The target, a DUF3562 domain-containing protein from Paraburkholderia: MTTQNPVEVVHEIAASTNTAEETVSKMYAETLEAYKKDARILDYVPLLAAKRVRETLRAASQTVR

The starting design, an 87-residue minibinder: QSLVDRLRRIARRVLRKNAKSKSPLSKTERRKALNIVNGAARIIKKNKGKSEKAIKRLIRRHGYPALKAAPTRVSEAIWKIMNQFLQ

Predicted structure:
Amino acid sequence: MTTQNPVEVVHEIAASTNTAEETVSKMYAETLEAYKKDARILDYVPLLAAKRVRETLRAASQTVR
Amino acid sequence: QSLVDRLRRIARRVLRKNAKSKSPLSKTERRKALNIVNGAARIIKKNKGKSEKAIKRLIRRHGYPALKAAPTRVSEAIWKIMNQFLQ
Repeated sequence: MTTQNPVEVVHEIAASTNTAEETVSKMYAETLEAYKKDARILDYVPLLAAKRVRETLRAASQTVR
Repeated sequence: QSLVDRLRRIARRVLRKNAKSKSPLSKTERRKALNIVNGAARIIKKNKGKSEKAIKRLIRRHGYPALKAAPTRVSEAIWKIMNQFLQ
């Protein structure tokens, strides 16, 4: 299984969502910790955290014109 | 009793709880989730001669690309199922 490192994940999300890397990094770290609390399958946690952060930022941008 | 029965029982429980939640999966999303569960059941059936630990490892490995490709809400539902099943 190939897992992207957090720096690459944050960079890609920031670029695709036009959001500051610092903001994305904080959201990603917080989301990772939330999933880790209940996780028995750590392999999937980075994938799910990235998907959730992208979804949150997409929804937020739709609220702002 | 069997691993397949356990997997399907957990999936049924998670999806039933989701259906009663504030933001249930759509009919299409639920179908996609069940299709992924069926894929895991196929892995169990194909590998009956292996230990439970080995079968769970295979399911974990094959599950990653399925979760990557699925819509976020489907991926999260599958994760809840697998988190309970693969412990």

The site on the target had a hydrophobic patch made of Ile41, Tyr44, Leu47 and Leu48. Around it lay Tyr35, exposed backbone from Asp38 to Ile41, an acidic Asp43, and a charged stretch of helix carrying Lys51, Arg52 and Glu55. The binder met this surface mainly with its third and fourth helices. All structures and binding changes described here were computed, not measured.

## Mutant 1: positions 63 and 83

The first mutant changed the binder's glycine 63 to isoleucine and asparagine 83 to glutamine. Next to the starting design, it was predicted to bind better.

On helix 4, the longer Gln83 kept the hydrogen bonds to the target backbone at Asp38, Arg40 and Ile41, and added packing against Ile41. On helix 3, Ile63 only grazed target Tyr44, as glycine had, though replacing glycine may have steadied the helix. Either change could have helped, and both entered the running best.

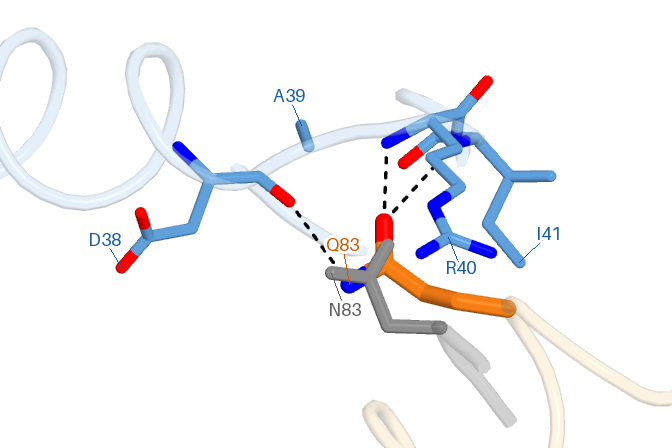
Asparagine 83 to glutamine, with the old side chain gray, the new one orange, and target Asp38, Ala39, Arg40 and Ile41 blue. Only one of the repeated predictions is pictured each time, with dashes for its possible hydrogen bonds; the text goes by what most predictions agree on, which may be fewer bonds.

## Mutant 2: positions 79 and 84

Incorporating tryptophan 79 to glutamate and glutamine 84 to glutamate, both on helix 4, reduced predicted affinity.

Trp79 had spread across the target's hydrophobic patch. Glu79 still reached target Ala39, Tyr44 and Leu48 but lost Tyr35, Asp38 and Val45, while position 84 gave up a faint contact with Arg40. Burying a charge among nonpolar groups was a plausible cost, though it was not tested alone.

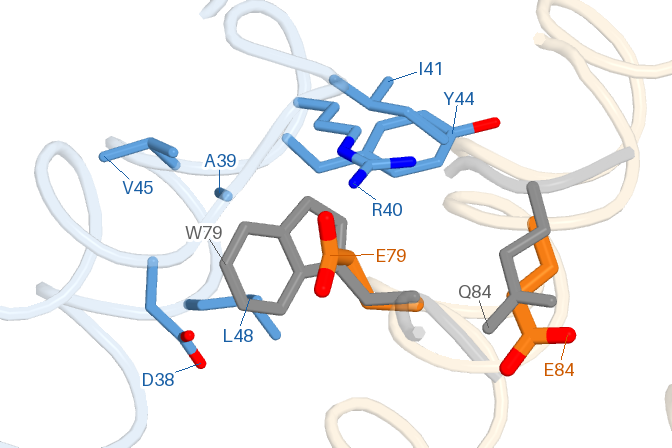
Tryptophan 79 to glutamate and glutamine 84 to glutamate, near target Ala39, Arg40, Tyr44 and Leu48.

## Mutant 3: positions 67 and 76

With leucine 67 changed to lysine and glutamate 76 to aspartate, the binder was predicted to hold the target far more loosely.

Leu67 on helix 3 had rested against target Tyr44, while Glu76 on helix 4 had hydrogen-bonded to target Tyr35 and formed a salt bridge with Arg52. The mutant could not be placed reliably, so its contacts were unknown. A charge replacing the leucine, or a shorter acid, might have been responsible.

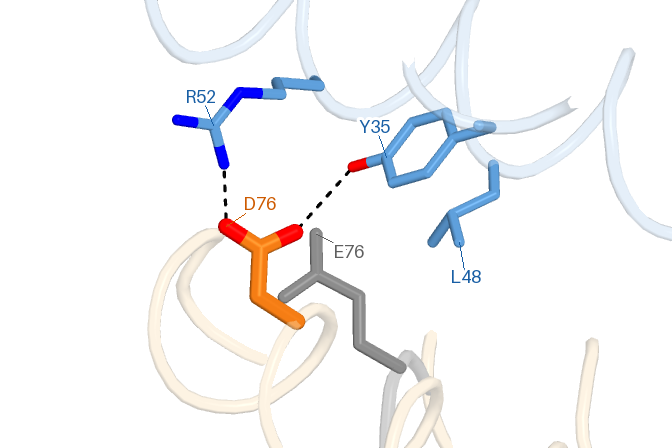
Glutamate 76 to aspartate, beside target Tyr35, Leu48 and Arg52.

## Mutant 4: positions 68 and 76

The mutant pairing lysine 68 to glutamine with glutamate 76 to aspartate, set against the running best, was modelled as a roughly equivalent binder.

Asp76 retained the links to target Tyr35 and Arg52. Gln68 on helix 3 lay against target Leu47 and kept the backbone hydrogen bond with Lys51. The shorter acid thus looked tolerable, which cast suspicion on Lys67 in the previous mutant. Neither change was kept.

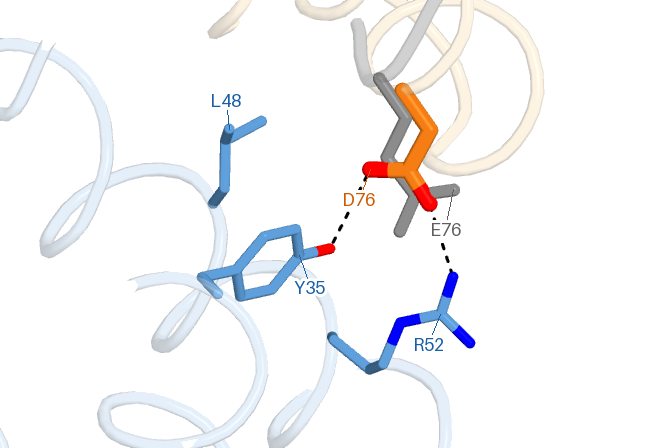
Glutamate 76 to aspartate, with target Tyr35, Leu48 and Arg52.

## Mutant 5: positions 68, 70 and 76

This mutant changed lysine 68 to tryptophan, alanine 70 to aspartate and glutamate 76 to methionine. Next to the running best, it was predicted to bind far worse.

No trustworthy complex emerged. Methionine could not have reproduced Glu76's salt bridge with target Arg52, and the other changes altered residues that had made backbone hydrogen bonds with target Lys51. Any of them could have contributed.

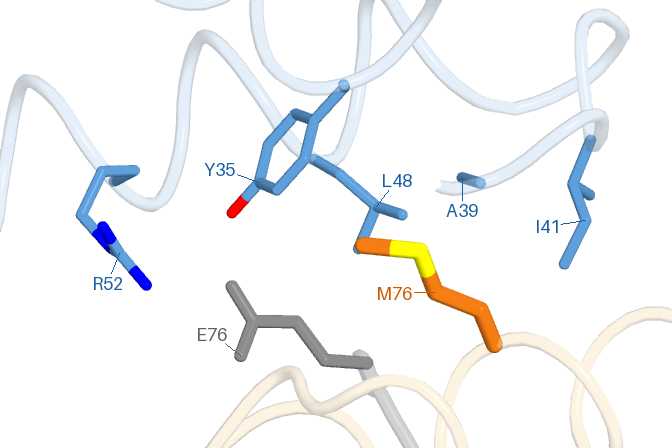
Glutamate 76 to methionine, near target Tyr35, Leu48 and Arg52.

## Mutant 6: positions 60 and 68

Incorporating arginine 60 to alanine and lysine 68 to asparagine, both on helix 3, sharply reduced computed affinity.

Ala60 kept a backbone hydrogen bond with target Tyr44 but lost arginine's packing and salt bridge with Asp43. Asn68 preserved lysine's contacts, so the missing charge pair seemed the likelier cause. Elsewhere, binder Leu67 lost its hydrogen bond with target Lys51, and binder Trp79 lost touch with target Asp38.

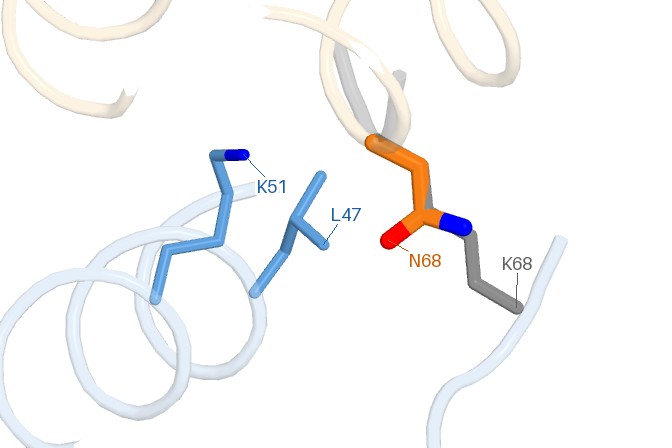
Lysine 68 to asparagine, beside target Leu47 and Lys51.

## Mutant 7: positions 72 and 79

Once threonine 72 was changed to tryptophan and tryptophan 79 to isoleucine, the binder was expected to bind more loosely.

Trp72, early in helix 4, added contact with target Glu55. Ile79, however, touched only target Tyr44 and Leu48, and binder Gln83 lost its hydrogen bond to target Asp38. A branched side chain may have suited position 79 less well than a flat ring, although the bulk at 72 could also have hurt.

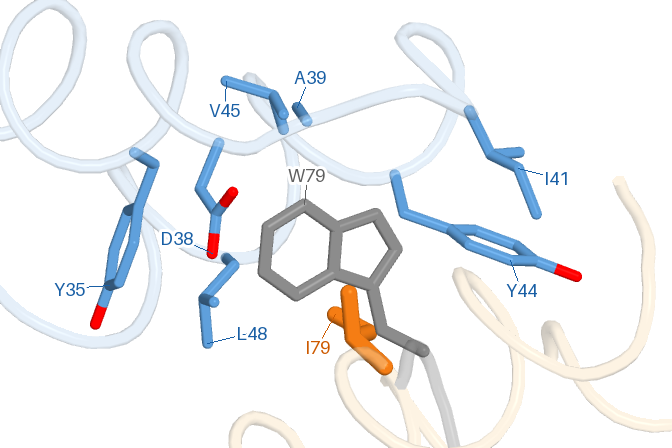
Tryptophan 79 to isoleucine, among target Tyr35, Ala39, Tyr44 and Leu48.

## Mutant 8: positions 70 and 72

The mutant carrying alanine 70 to aspartate and threonine 72 to asparagine was a far weaker predicted binder than the running best.

Ala70, in the loop before helix 4, had made a backbone hydrogen bond with target Lys51, and Thr72 had leaned on Lys51 and Arg52. The new arrangement was too uncertain to interpret. Both mutants containing Asp70 fared badly, hinting that the loop tolerated it poorly despite the positive charges nearby.

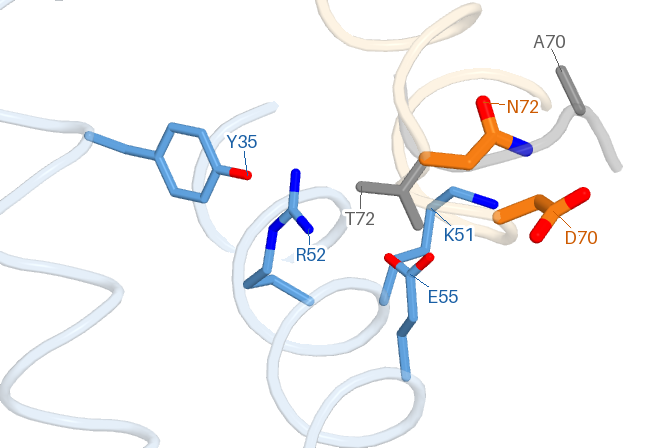
Threonine 72 to asparagine and alanine 70 to aspartate, overlaid on the earlier design's pose near target Lys51, Arg52 and Glu55.

## Mutant 9: positions 65 and 75

Here proline 65 was changed to tyrosine and serine 75 to aspartate. Next to the running best, the mutant was predicted to bind better.

Ser75 on helix 4 had simply rested against target Lys51. Asp75 formed salt bridges with Lys51 and Arg52 and touched Leu48, apparently outweighing any repulsion from target Glu55. Tyr65 only brushed target Met1, but removing a proline may have relaxed helix 3, where Ile63 now settled against target Tyr44. Both changes joined the running best.

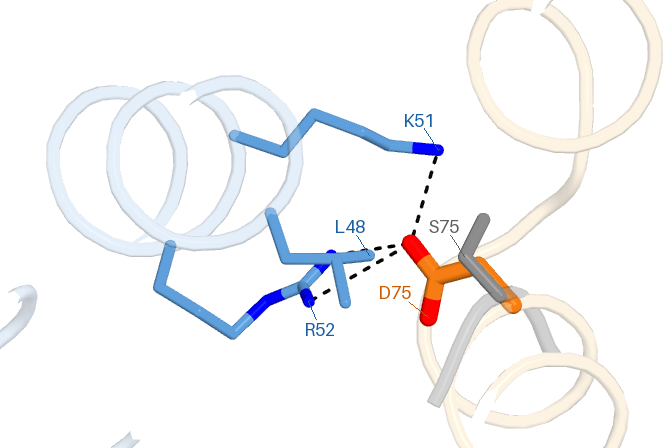
Serine 75 to aspartate, beside target Leu48, Lys51 and Arg52.

## Mutant 10: positions 10, 53 and 79

Incorporating isoleucine 10 to alanine, lysine 53 to arginine and tryptophan 79 to histidine boosted predicted affinity.

Binder positions 10 and 53, on helices 1 and 3, made no lasting target contact before or after. His79 kept a ring against target Tyr44 and Leu48 but gave up Tyr35 and Ala39. Binder Met82 gained contact with Tyr44, while Gln83 lost some of its hold on target Asp38 and Arg40. These contacts did not clearly explain the gain. All three changes were carried forward.

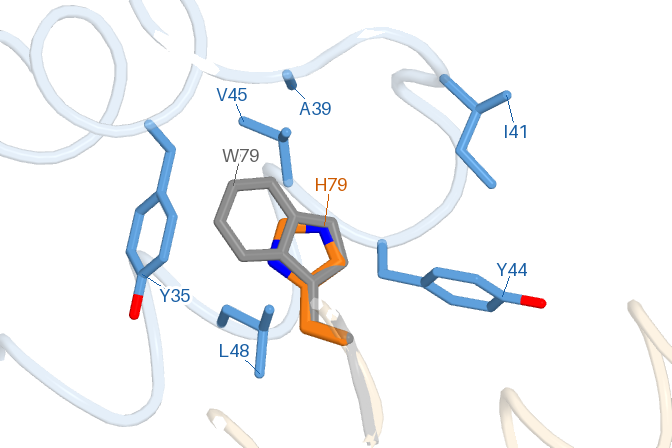
Tryptophan 79 to histidine, among target Tyr35, Ala39, Tyr44 and Leu48.

## Mutant 11: positions 60, 72 and 86

With arginine 60 changed to asparagine, threonine 72 to tyrosine and leucine 86 to valine, modelled binding became far looser.

The running best had paired Arg60 with target Asp43, Thr72 with target Glu55, and Leu86, late in helix 4, with target Ile41. The mutant had no dependable placement. Losing the salt bridge was one plausible cause, as in mutant 6.

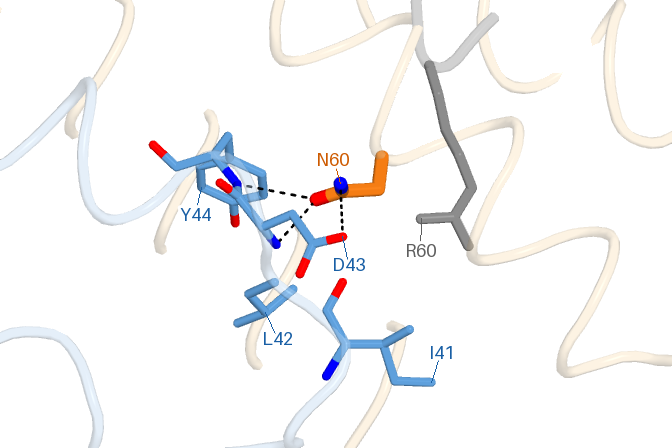
Arginine 60 to asparagine, near target Ile41, Leu42, Asp43 and Tyr44.

## Mutant 12: positions 60 and 76

The mutant combining arginine 60 to alanine with glutamate 76 to leucine, set against the running best, was predicted to be a far weaker binder.

These changes removed the charges that had paired with target Asp43 and Arg52. Nonpolar replacements could not supply those salt bridges, which probably mattered, although the resulting complex was too uncertain to show it.

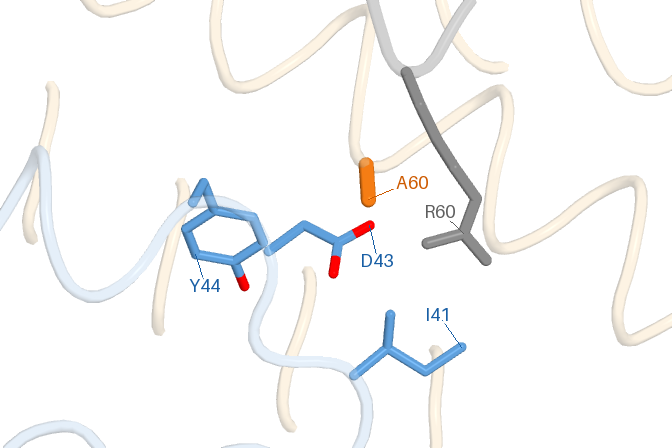
Arginine 60 to alanine, beside target Ile41, Asp43 and Tyr44.

## Mutant 13: positions 76, 86 and 87

This mutant changed glutamate 76 to aspartate, leucine 86 to glycine and glutamine 87 to arginine. Next to the running best, it was expected to bind far worse.

Its contacts could not be assigned, but the earlier tolerance of Asp76 pointed toward the binder's tail. Glycine had no side chain to cover target Ile41, and Arg87 put a positive charge where glutamine had lain against target Arg40.

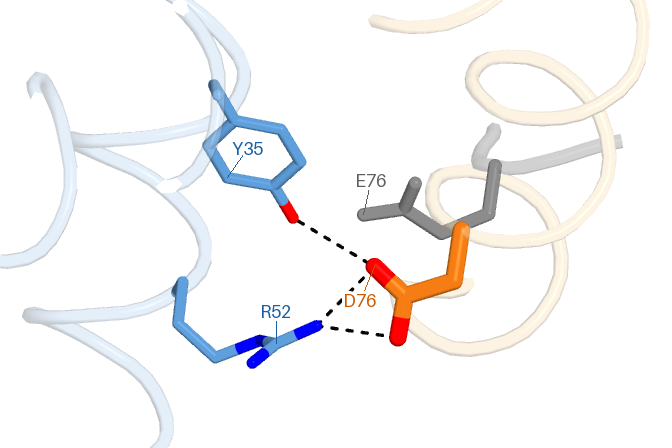
Glutamate 76 to aspartate, next to target Tyr35 and Arg52.

## Mutant 14: positions 72 and 75

Incorporating threonine 72 to lysine and aspartate 75 to tyrosine greatly reduced predicted affinity.

Together, the changes removed an acid that had paired with target Lys51 and Arg52 and introduced a positive charge nearby. An electrostatic mismatch was a reasonable guess, but there was no reliable structure to check it against.

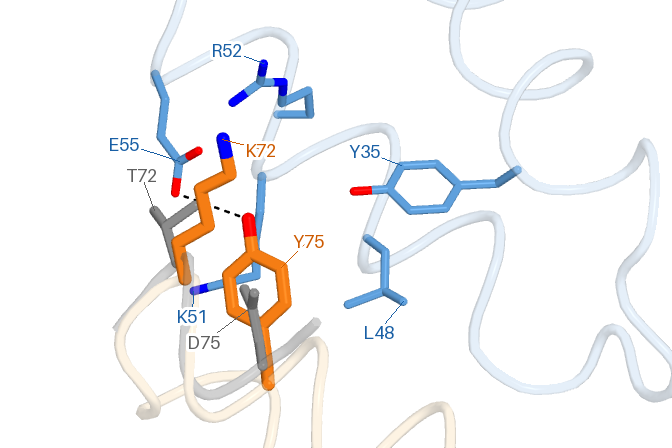
Aspartate 75 to tyrosine and threonine 72 to lysine, near target Lys51, Arg52 and Glu55.

## Mutant 15: positions 60, 82 and 86

Once arginine 60 was changed to isoleucine, methionine 82 to tyrosine and leucine 86 to asparagine, the binder was predicted to grip far more loosely.

How it sat on the target was unclear. Target Asp43 again lacked its arginine partner, the larger Tyr82 on helix 4 may have crowded target Tyr44, and polar Asn86 was probably a poor match for target Ile41.

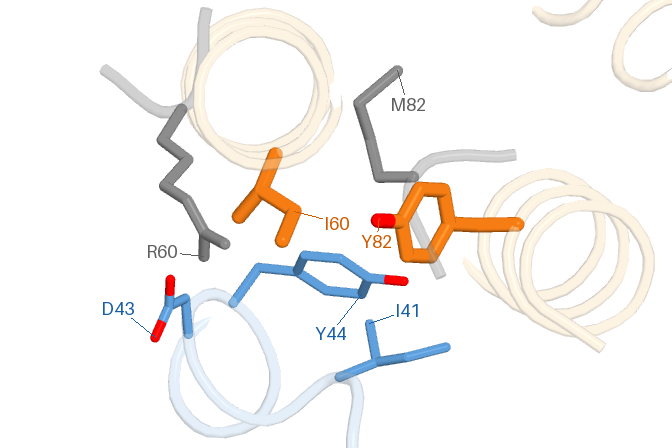
Arginine 60 to isoleucine and methionine 82 to tyrosine, beside target Ile41, Asp43 and Tyr44.

## Mutant 16: positions 79 and 87

The mutant with histidine 79 changed to isoleucine and glutamine 87 to tyrosine was computed to be a far weaker binder than the running best.

His79 had nestled against target Tyr44 and Leu48, and Gln87 against target Arg40. No convincing binding geometry emerged for their replacements. The result echoed mutant 7 in suggesting a preference for a ring at 79, though Tyr87 could have shared the blame.

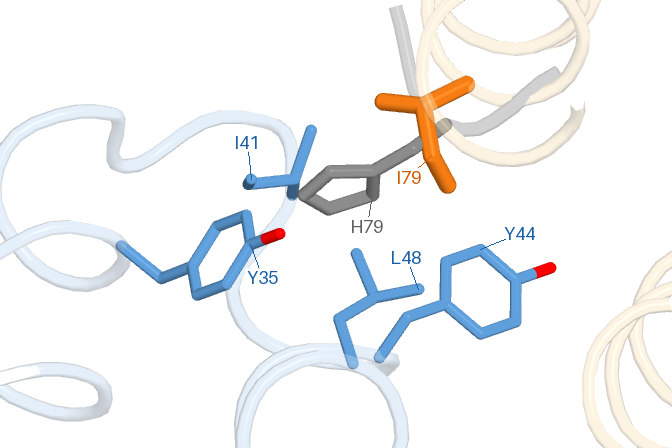
Histidine 79 to isoleucine, among target Tyr35, Ile41, Tyr44 and Leu48.

## What the predictions favored

The best design overall was mutant 10: QSLVDRLRRAARRVLRKNAKSKSPLSKTERRKALNIVNGAARIIKKNKGKSERAIKRLIRRHIYYALKAAPTRVDEAIHKIMQQFLQ

It combined the changes from mutants 1, 9 and 10, had a confidently modelled interface, and was predicted to bind far better than the starting design.

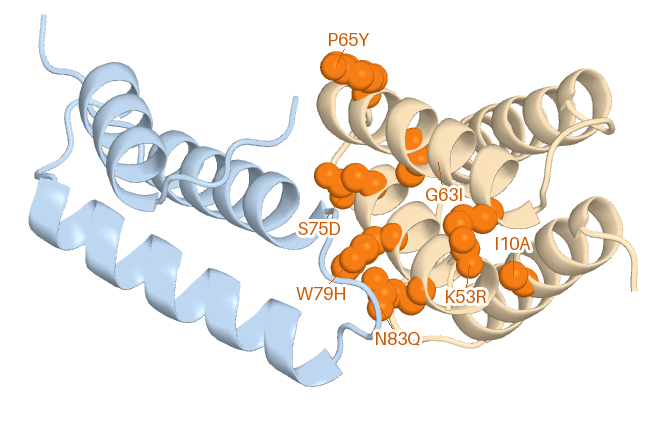
The final complex, with the target pale blue, the binder pale orange, and side chains that differ from the start as orange spheres.

Because changes always came in groups, the preferences of single positions remained inferences. At the center, the predictions favored nonpolar packing from binder Ile63, Tyr64, Leu67 and Met82 around target Tyr44, and an aromatic ring at binder position 79, where histidine sufficed. Along the target's loop, they favored binder Gln83 for hydrogen bonds to the backbone and Leu86 for covering target Ile41.

Around that center, they favored complementary charges: arginine at binder position 60 for target Asp43, and acids at 75 and 76 for the target's Lys51 and Arg52 patch. On the binder, they argued against removing those charges, putting a charge at 67 or an acid at 70 or 79, replacing Thr72 or Gln87, and making position 86 smaller or polar.